# Fitting a minibinder to chorismate mutase

The starting design is a 94-residue helical minibinder that rests its third helix against chorismate mutase from Actinomycetes. All structures and outcomes here are computational predictions, and real binding may differ.

Target sequence: MNATVDGDRPQAEQTSPEQAAATIDDFRGEIDHLDAEILRLIKRRAEISRQIGQARMAAGGPRIVYNREMDVLARYRELGPEGRELAMILLRLGRGRLGH

Starting binder sequence: SEFELELSEEDFSRAKENLDILISNMKPDDAKYYEKILKKVKTGDQLLLLASQPETIPIDDGNMSEENAKAIAEARAILRRAMKENIIKAAAKQ

The predicted pose of the binder on its target:
Amino acid sequence: MNATVDGDRPQAEQTSPEQAAATIDDFRGEIDHLDAEILRLIKRRAEISRQIGQARMAAGGPRIVYNREMDVLARYRELGPEGRELAMILLRLGRGRLGH
Amino acid sequence: SEFELELSEEDFSRAKENLDILISNMKPDDAKYYEKILKKVKTGDQLLLLASQPETIPIDDGNMSEENAKAIAEARAILRRAMKENIIKAAAKQ
């Protein structure tokens, strides 16, 4: 219900506390879904990376290929400085015990 | 680029020198591989990635010398500080 006692009339553009709370709840639901997908993808990426490293070790090559990892850093540069840190974390998750 | 890891010339040279120490003490095949890479390094991101390679990380069954442990710690400290400074600069520009 719009209030008319203040002389201010444009109520259709203002968000009530209940509407704001509902909007926040909707966005939190979307975030929860996105986080589940991100986690799933990170786990899959880490598993594939470990399998690649194992295959390279079995073939006598380096477990980790520096130029491929530079491509990953370059890809995440789009997210700014935090993207670099994220890429480094993802690379670390994908590496297993070193071949030393 | 504002997204590249920026280091002063002094910090770049110091990090590279420490990595050179580490690489020179690796197993011959690893040393040959990383020497070629280090020779071509020109950016902070390339240094950062090189410093994070598994062959530079101490392992329980490996006997990393005190010299090698100090070199990797110094290289990583330089790079970590640069990363923090770059984040602060990016935030200030927003």

Along binder helix 3, Asp45 forms salt bridges with target Arg77 and Arg84, while Leu48 and Leu49 cover a patch that includes target Tyr66, Met70 and Met88. The binder's N-terminal loop and helix 4 gather around target Pro81 and Arg84, and its helix 2 meets target Tyr66.

Each design makes swaps in the parent sequence, meaning the best binder so far.

## Design 1

The swaps are p.Leu5Phe, p.Asp45Gly and p.Asp61Glu. Loop residue Leu5 leans on target Arg84, Asp45 touches target Leu73 alongside its salt bridges, and Asp61 has no steady partner.

Predicted affinity decreases sharply, and no reliable placement emerges. Glycine removes a charge and tends to destabilize helices, making it a plausible, though unisolated, cause.

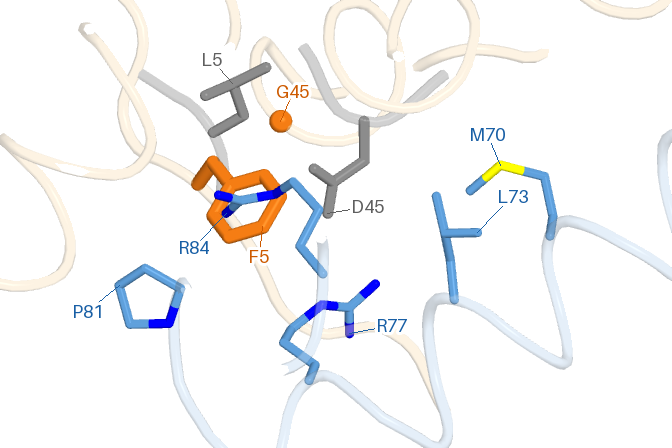
p.Asp45Gly and p.Leu5Phe overlaid on the parent's pose near target Arg77 and Arg84, with old side chains gray, new ones orange and target residues blue. Here and below, any dashes link polar atoms that lie close in one sampled model; the description keeps to bonds found in a majority of the models.

## Design 2

This design combines p.Glu4Met, p.Asp30Ala and p.Gln46Arg. Loop residue Glu4 pairs with target Arg77, and Asp30 makes no steady contact. Gln46 touches target Met70 and hydrogen-bonds through its backbone to target Tyr66.

It is a much poorer predicted binder, with an uncertain position. Removing acids while adding arginine probably suits this arginine-rich surface badly.

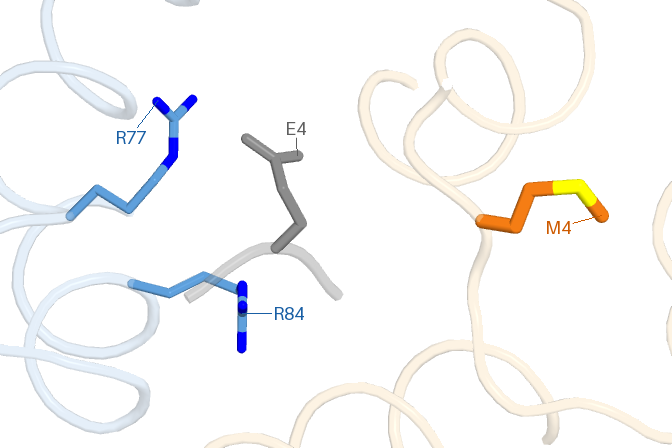
p.Glu4Met overlaid on the parent's pose beside target Arg77 and Arg84.

## Design 3

Here the swaps are p.Phe3Leu, p.Leu49Asn and p.Glu55Gln. Phe3 lies over target Arg77, Gly80 and Pro81, Leu49 meets target Tyr66, Glu69 and Met70, and Glu55 lacks a regular partner.

The predicted loss is large, leaving no dependable contacts to inspect. Polar asparagine may be costly to bury where leucine sits, and losing the aromatic ring could also matter.

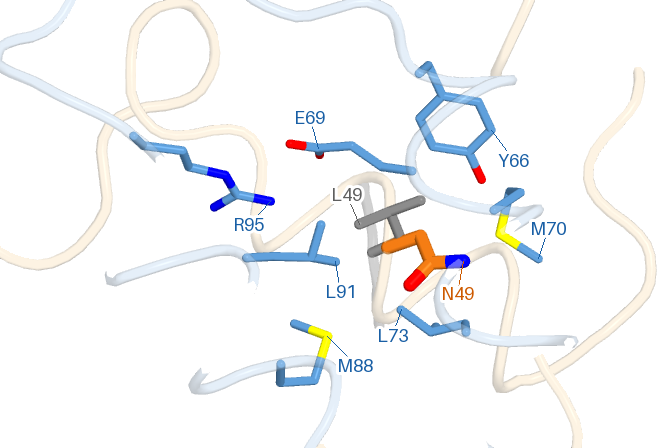
p.Leu49Asn overlaid on the parent's pose among target Tyr66, Glu69 and Met70.

## Design 4

The swaps p.Phe3His, p.Tyr33Phe and p.Ala90Val flank the central helix. Phe3 and Ala90 both touch target Pro81, while Tyr33 hydrogen-bonds to the backbone of target Tyr66.

Together they are predicted to weaken binding greatly, and the complex is poorly defined. Possible reasons include the missing tyrosine hydroxyl and a poorer fit around the target proline.

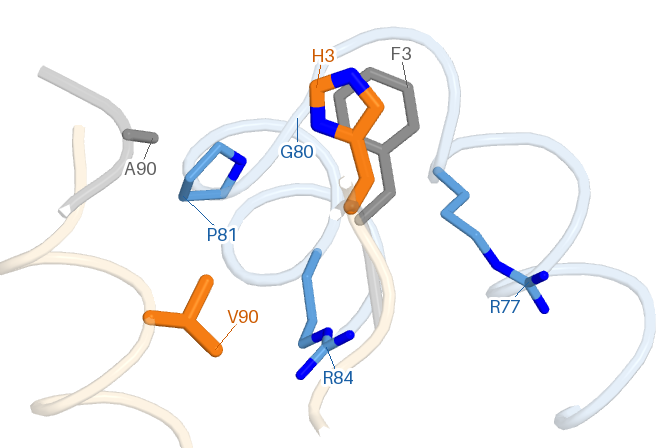
p.Phe3His and p.Ala90Val near target Gly80, Pro81 and Arg84.

## Design 5

This design carries p.Asp29Glu, p.Ser52Asp and p.Asp60Gln. Of the old residues, only Ser52 in helix 3 has a steady partner, hydrogen-bonding to target Arg95.

Predicted affinity increases, and this becomes the parent sequence. Asp52 forms salt bridges with target Arg92 and Arg95 and rests against target Met88. That charge pairing is the likeliest reason, since the other new residues make no steady contact, but the swaps are not tested separately.

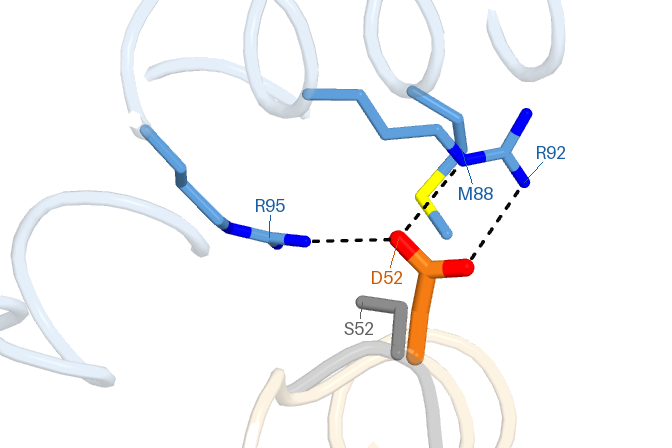
p.Ser52Asp with target Met88, Arg92 and Arg95.

## Design 6

Helix 3 receives p.Asp45Glu, p.Leu49Tyr and p.Leu50Phe. Asp45 bridges target Arg77 and Arg84, and both leucines touch target Tyr66.

The design is predicted to bind far more weakly and finds no convincing orientation. Every replacement is larger, which suggests crowding even though the negative charge survives.

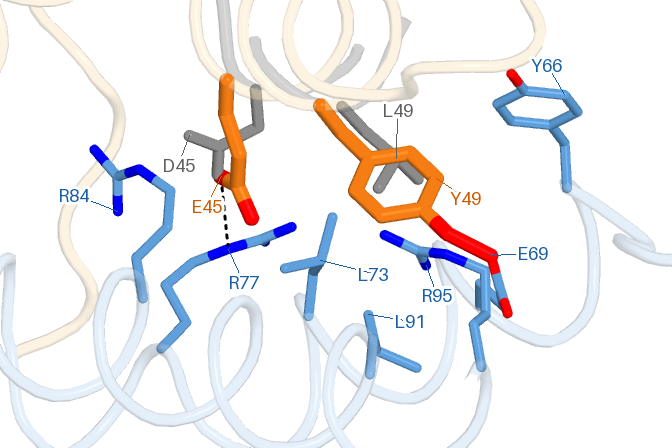
p.Leu49Tyr and p.Asp45Glu near target Tyr66, Arg77 and Arg84.

## Design 7

The swaps are p.Leu5Met, p.Tyr33Gln and p.Leu48Ile. Both leucines contact target Arg84, Leu48 also meets target Met88, and Tyr33 bonds to the backbone of target Tyr66.

A large predicted loss follows. Met5 keeps its contact, but Ile48 retains only target Met88, and Gln33 bonds to the backbone of target Ile64 instead. Binder Arg80 also comes close to target Arg92, so altered packing and charge repulsion may both contribute.

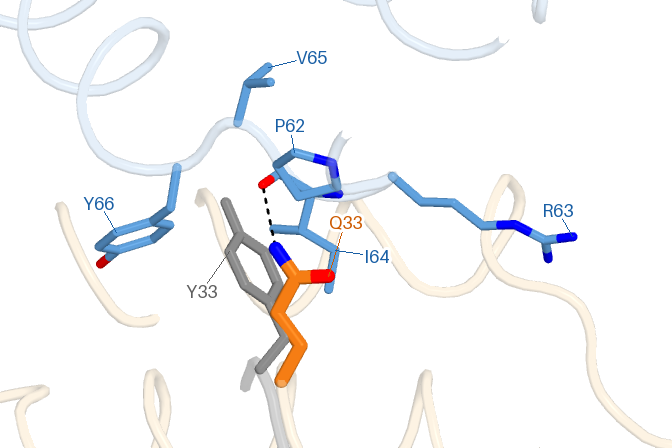
p.Tyr33Gln beside the target stretch from Pro62 to Tyr66.

## Design 8

A single swap, p.Leu49Ala, shortens the side chain facing target Tyr66, Glu69 and Met70.

Predicted affinity decreases steeply, and the binder cannot be placed reliably. This loss belongs to one position, where a methyl group is probably too small to fill the hydrophobic space.

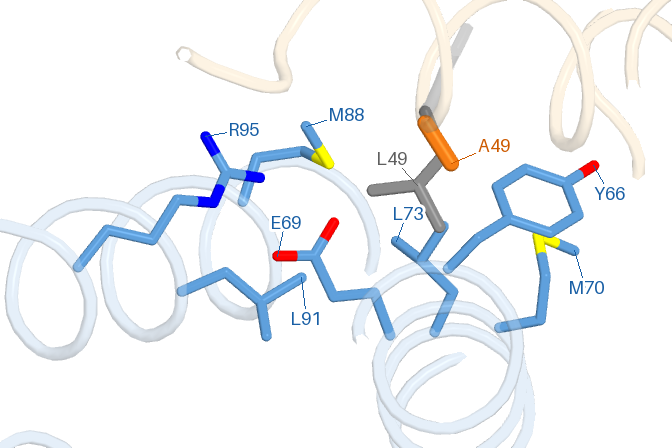
p.Leu49Ala among target Tyr66, Met70, Leu73 and Met88.

## Design 9

In helix 1, p.Asp20Glu lengthens an acid that has no steady target contact.

Predicted affinity is about unchanged, so the parent sequence stays. Binder Leu49 picks up target Met88, but Glu20 remains away from the interface, which likely explains the indifference.

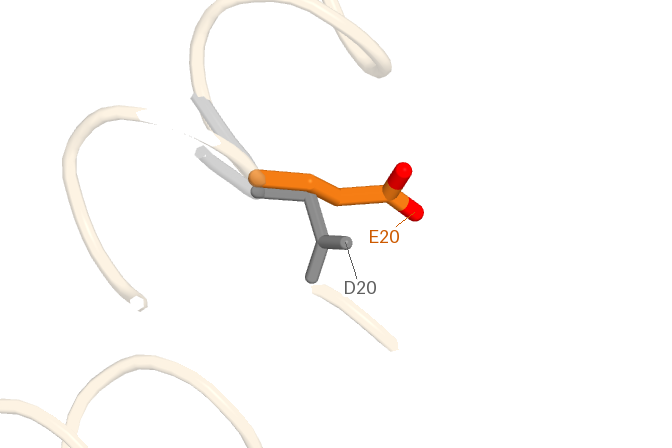
p.Asp20Glu, with no target residue near enough to draw.

## Design 10

This design makes p.Glu2Asn, p.Leu5Asp and p.Leu48Ala. Glu2 has no consistent partner, both leucines lie against target Arg84, and Leu48 also reaches target Met88.

It is a far poorer predicted binder with no settled pose. Arginine has a hydrocarbon stem as well as a charged tip, and a nearby acid may not compensate for stripping away its nonpolar neighbors.

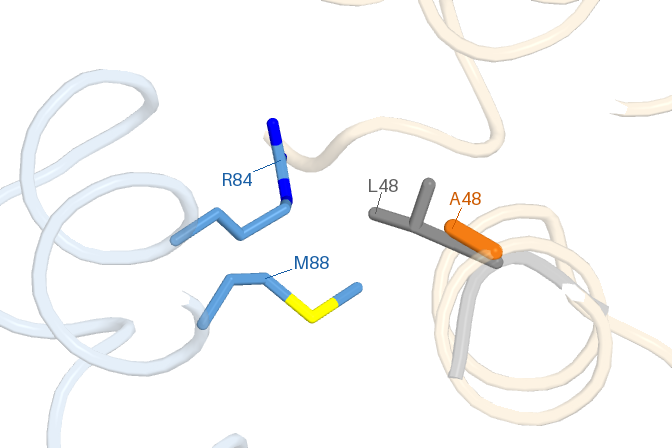
p.Leu48Ala beside target Arg84 and Met88.

## Design 11

The swaps p.Lys39Ala, p.Pro58Ile and p.Arg80Glu fall in helices 2, 3 and 4. None of the old residues steadily touches the target.

The design is predicted to bind more tightly and becomes the parent sequence. The new residues make no steady contact either. Elsewhere, binder Asp30 gains a salt bridge to target Arg63, although binder Lys27 approaches that same positive charge and Leu50 leaves target Tyr66. These mixed changes do not explain the result. A more negative binder, or a more regular helix without proline, might.

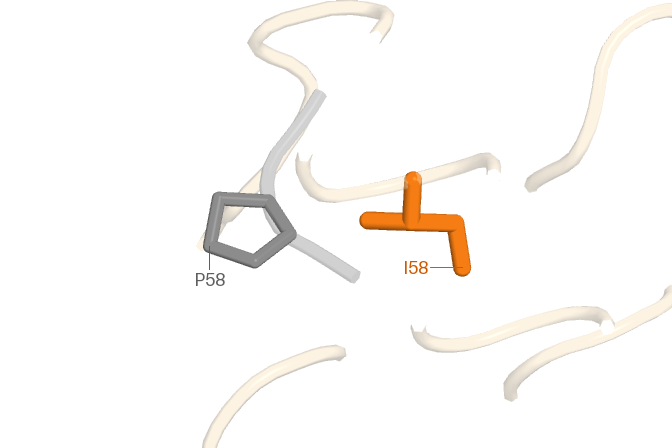
p.Pro58Ile with the old binder overlaid on the new pose and no target residue in range.

## Design 12

Here the swaps are p.Phe3Tyr, p.Leu49Val and p.Gln53Ser. Phe3 covers target Gly80 and Pro81, and Leu49 now reaches target Leu73 and Met88 besides its original partners. Gln53 touches target Ile64 and Tyr66 and hydrogen-bonds to target Glu69.

Predicted affinity decreases. Tyr3 lacks the backbone hydrogen bond that Phe3 makes to target Arg84, Val49 loses target Met88, and Ser53 keeps only target Ile64. This design alone cannot tell which loss matters.

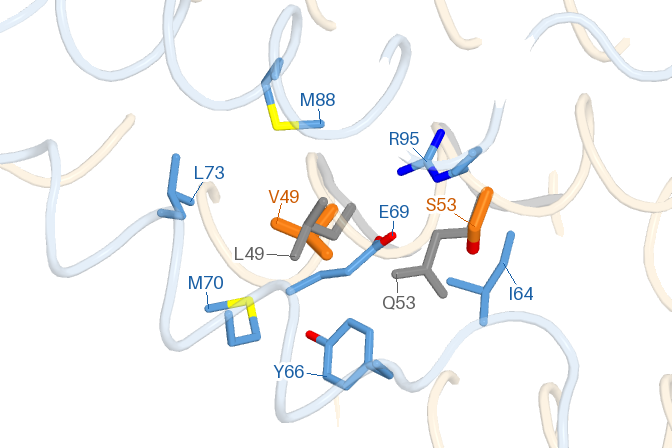
p.Leu49Val and p.Gln53Ser near target Ile64, Tyr66, Glu69 and Met88.

## Design 13

Helix 3 takes p.Asp45Tyr, p.Gln46Val and p.Thr56Arg. Asp45 pairs with target Arg77 and Arg84, Gln46 meets target Tyr66 and Met70, and Thr56 hydrogen-bonds to target Arg95.

The combination is predicted to weaken binding severely, with no trustworthy arrangement. It removes salt bridges and introduces positive charge near target Arg95, both probably unfavorable.

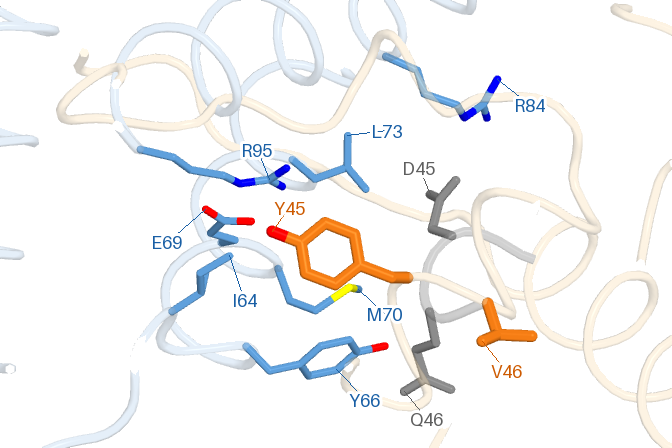
p.Asp45Tyr and p.Gln46Val overlaid on the parent's pose near target Tyr66, Met70 and Arg84.

## Design 14

The swaps are p.Asp45Gln, p.Leu48Val and p.Asp61Leu. Asp45 holds its usual salt bridges, Leu48 touches target Arg84 and Met88, and Asp61 now pairs with target Arg63.

The predicted loss is large and the docking unresolved. Glutamine can hydrogen-bond but cannot form a salt bridge, so losing both acids is a likely cause, perhaps compounded by the smaller valine.

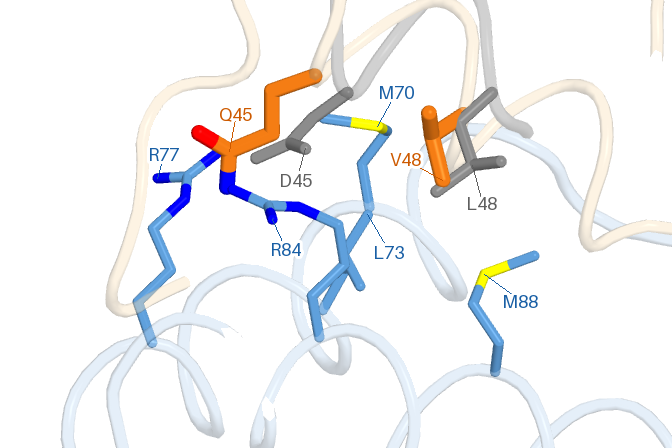
p.Asp45Gln and p.Leu48Val overlaid on the parent's pose near target Arg77, Arg84 and Met88.

## Design 15

The lone swap p.Pro54Ala changes a helix 3 residue that no longer has a steady target contact.

This is a better predicted binder and becomes the parent sequence. Ala54 also lacks a partner, while binder Gln60 gains a hydrogen bond to target Arg63 and binder Asn86 loses contact with target Pro81. The benefit is probably indirect: alanine supplies the backbone NH that proline lacks and may steady the main binding helix.

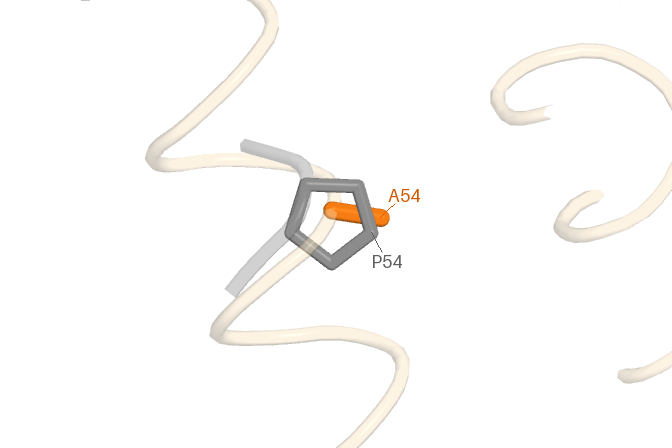
p.Pro54Ala, with no target residue close enough to show.

## Design 16

This design combines p.Lys40Ser, p.Leu49Val and p.Ala69Arg. Only Leu49 has steady contacts, with target Tyr66, Glu69, Met70 and Met88.

Predicted affinity holds about level, and the swaps are not kept. Val49 retains all those partners except target Glu69, which binder Gln53 now lies against. Ser40 and Arg69 stay off the interface, so the essential packing seems intact.

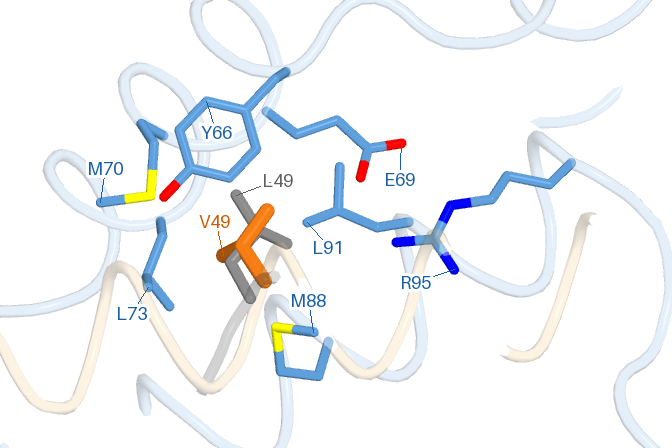
p.Leu49Val among target Tyr66, Glu69, Met70 and Met88.

## Design 17

Now p.Leu49Val stands alone, replacing the leucine against target Tyr66, Glu69, Met70 and Met88.

Predicted binding is essentially unchanged, and the parent sequence stays. Contacts shift as in design 16, suggesting that valine supplies enough nonpolar bulk where alanine does not. The loss in design 12 therefore more likely involves its other swaps, although its parent differs slightly.

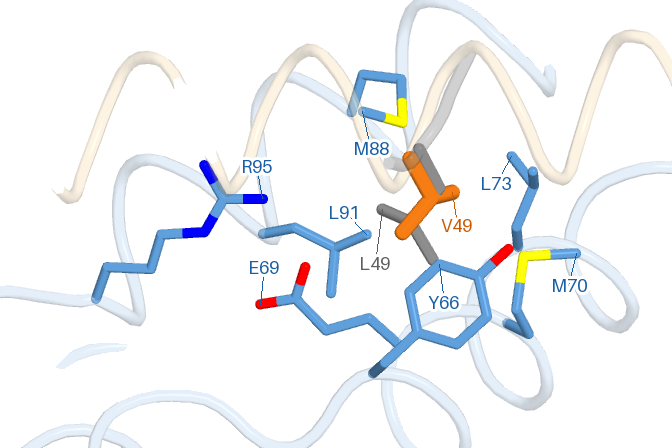
p.Leu49Val facing target Tyr66, Met70, Leu73 and Met88.

## Design 18

The swaps are p.Glu4Gln, p.Asp45Ile and p.Gln53Phe. Both acids pair with target Arg77, Asp45 also bridges to target Arg84, and Gln53 hydrogen-bonds to target Glu69.

The design is predicted to bind much more weakly. Gln4 only grazes target Arg84, Ile45 meets target Met70 and Arg84, and Phe53 spreads over target Ile64, Tyr66, Glu69 and Arg95. The new packing apparently cannot replace the lost salt bridges and hydrogen bond.

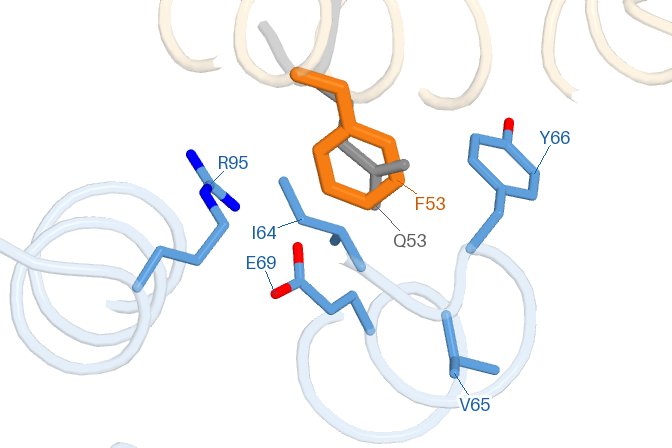
p.Gln53Phe near target Ile64, Tyr66, Glu69 and Arg95.

## What this target wants from a binder

The best overall is design 15, a far better predicted binder than the start. It carries p.Asp29Glu, p.Lys39Ala, p.Ser52Asp, p.Pro54Ala, p.Pro58Ile, p.Asp60Gln and p.Arg80Glu.

Final binder sequence: SEFELELSEEDFSRAKENLDILISNMKPEDAKYYEKILAKVKTGDQLLLLADQAETIIIQDGNMSEENAKAIAEARAILERAMKENIIKAAAKQ

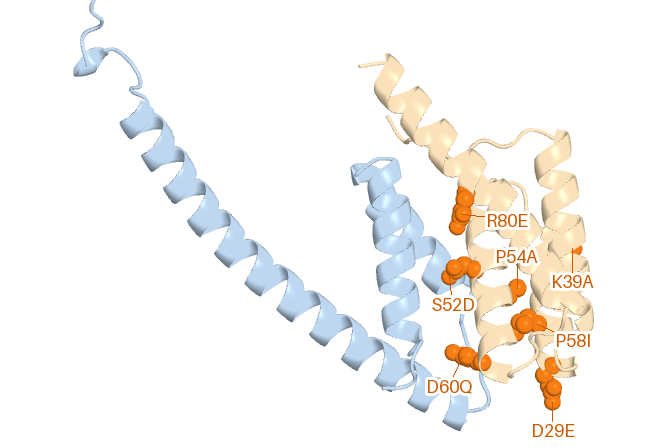
The final complex, with the target pale blue, the binder pale orange and side chains that differ from the start as orange spheres.

The predictions favor acids around a hydrophobic center. Binder Asp45 pairs with target Arg77 and Arg84, Glu4 with target Arg77, Asp52 with target Arg92 and Arg95, and Asp30 and Asp61 with target Arg63. At the center, they favor leucine at binder position 48 and leucine or valine at 49, together covering target Tyr66, Met70 and Met88. Binder Phe3 and Leu5 add nonpolar cover near target Pro81 and Arg84, while binder Tyr33, Gln53 and Thr56 supply hydrogen bonds. Within helix 3, alanine is preferred to proline at position 54.

The clearest thing to avoid is alanine at binder position 49. On the less direct evidence of combined swaps, the predictions also disfavor replacing Asp45, trimming Leu48, crowding the center with aromatic rings, or adding positive charge to the face that meets the target's arginines.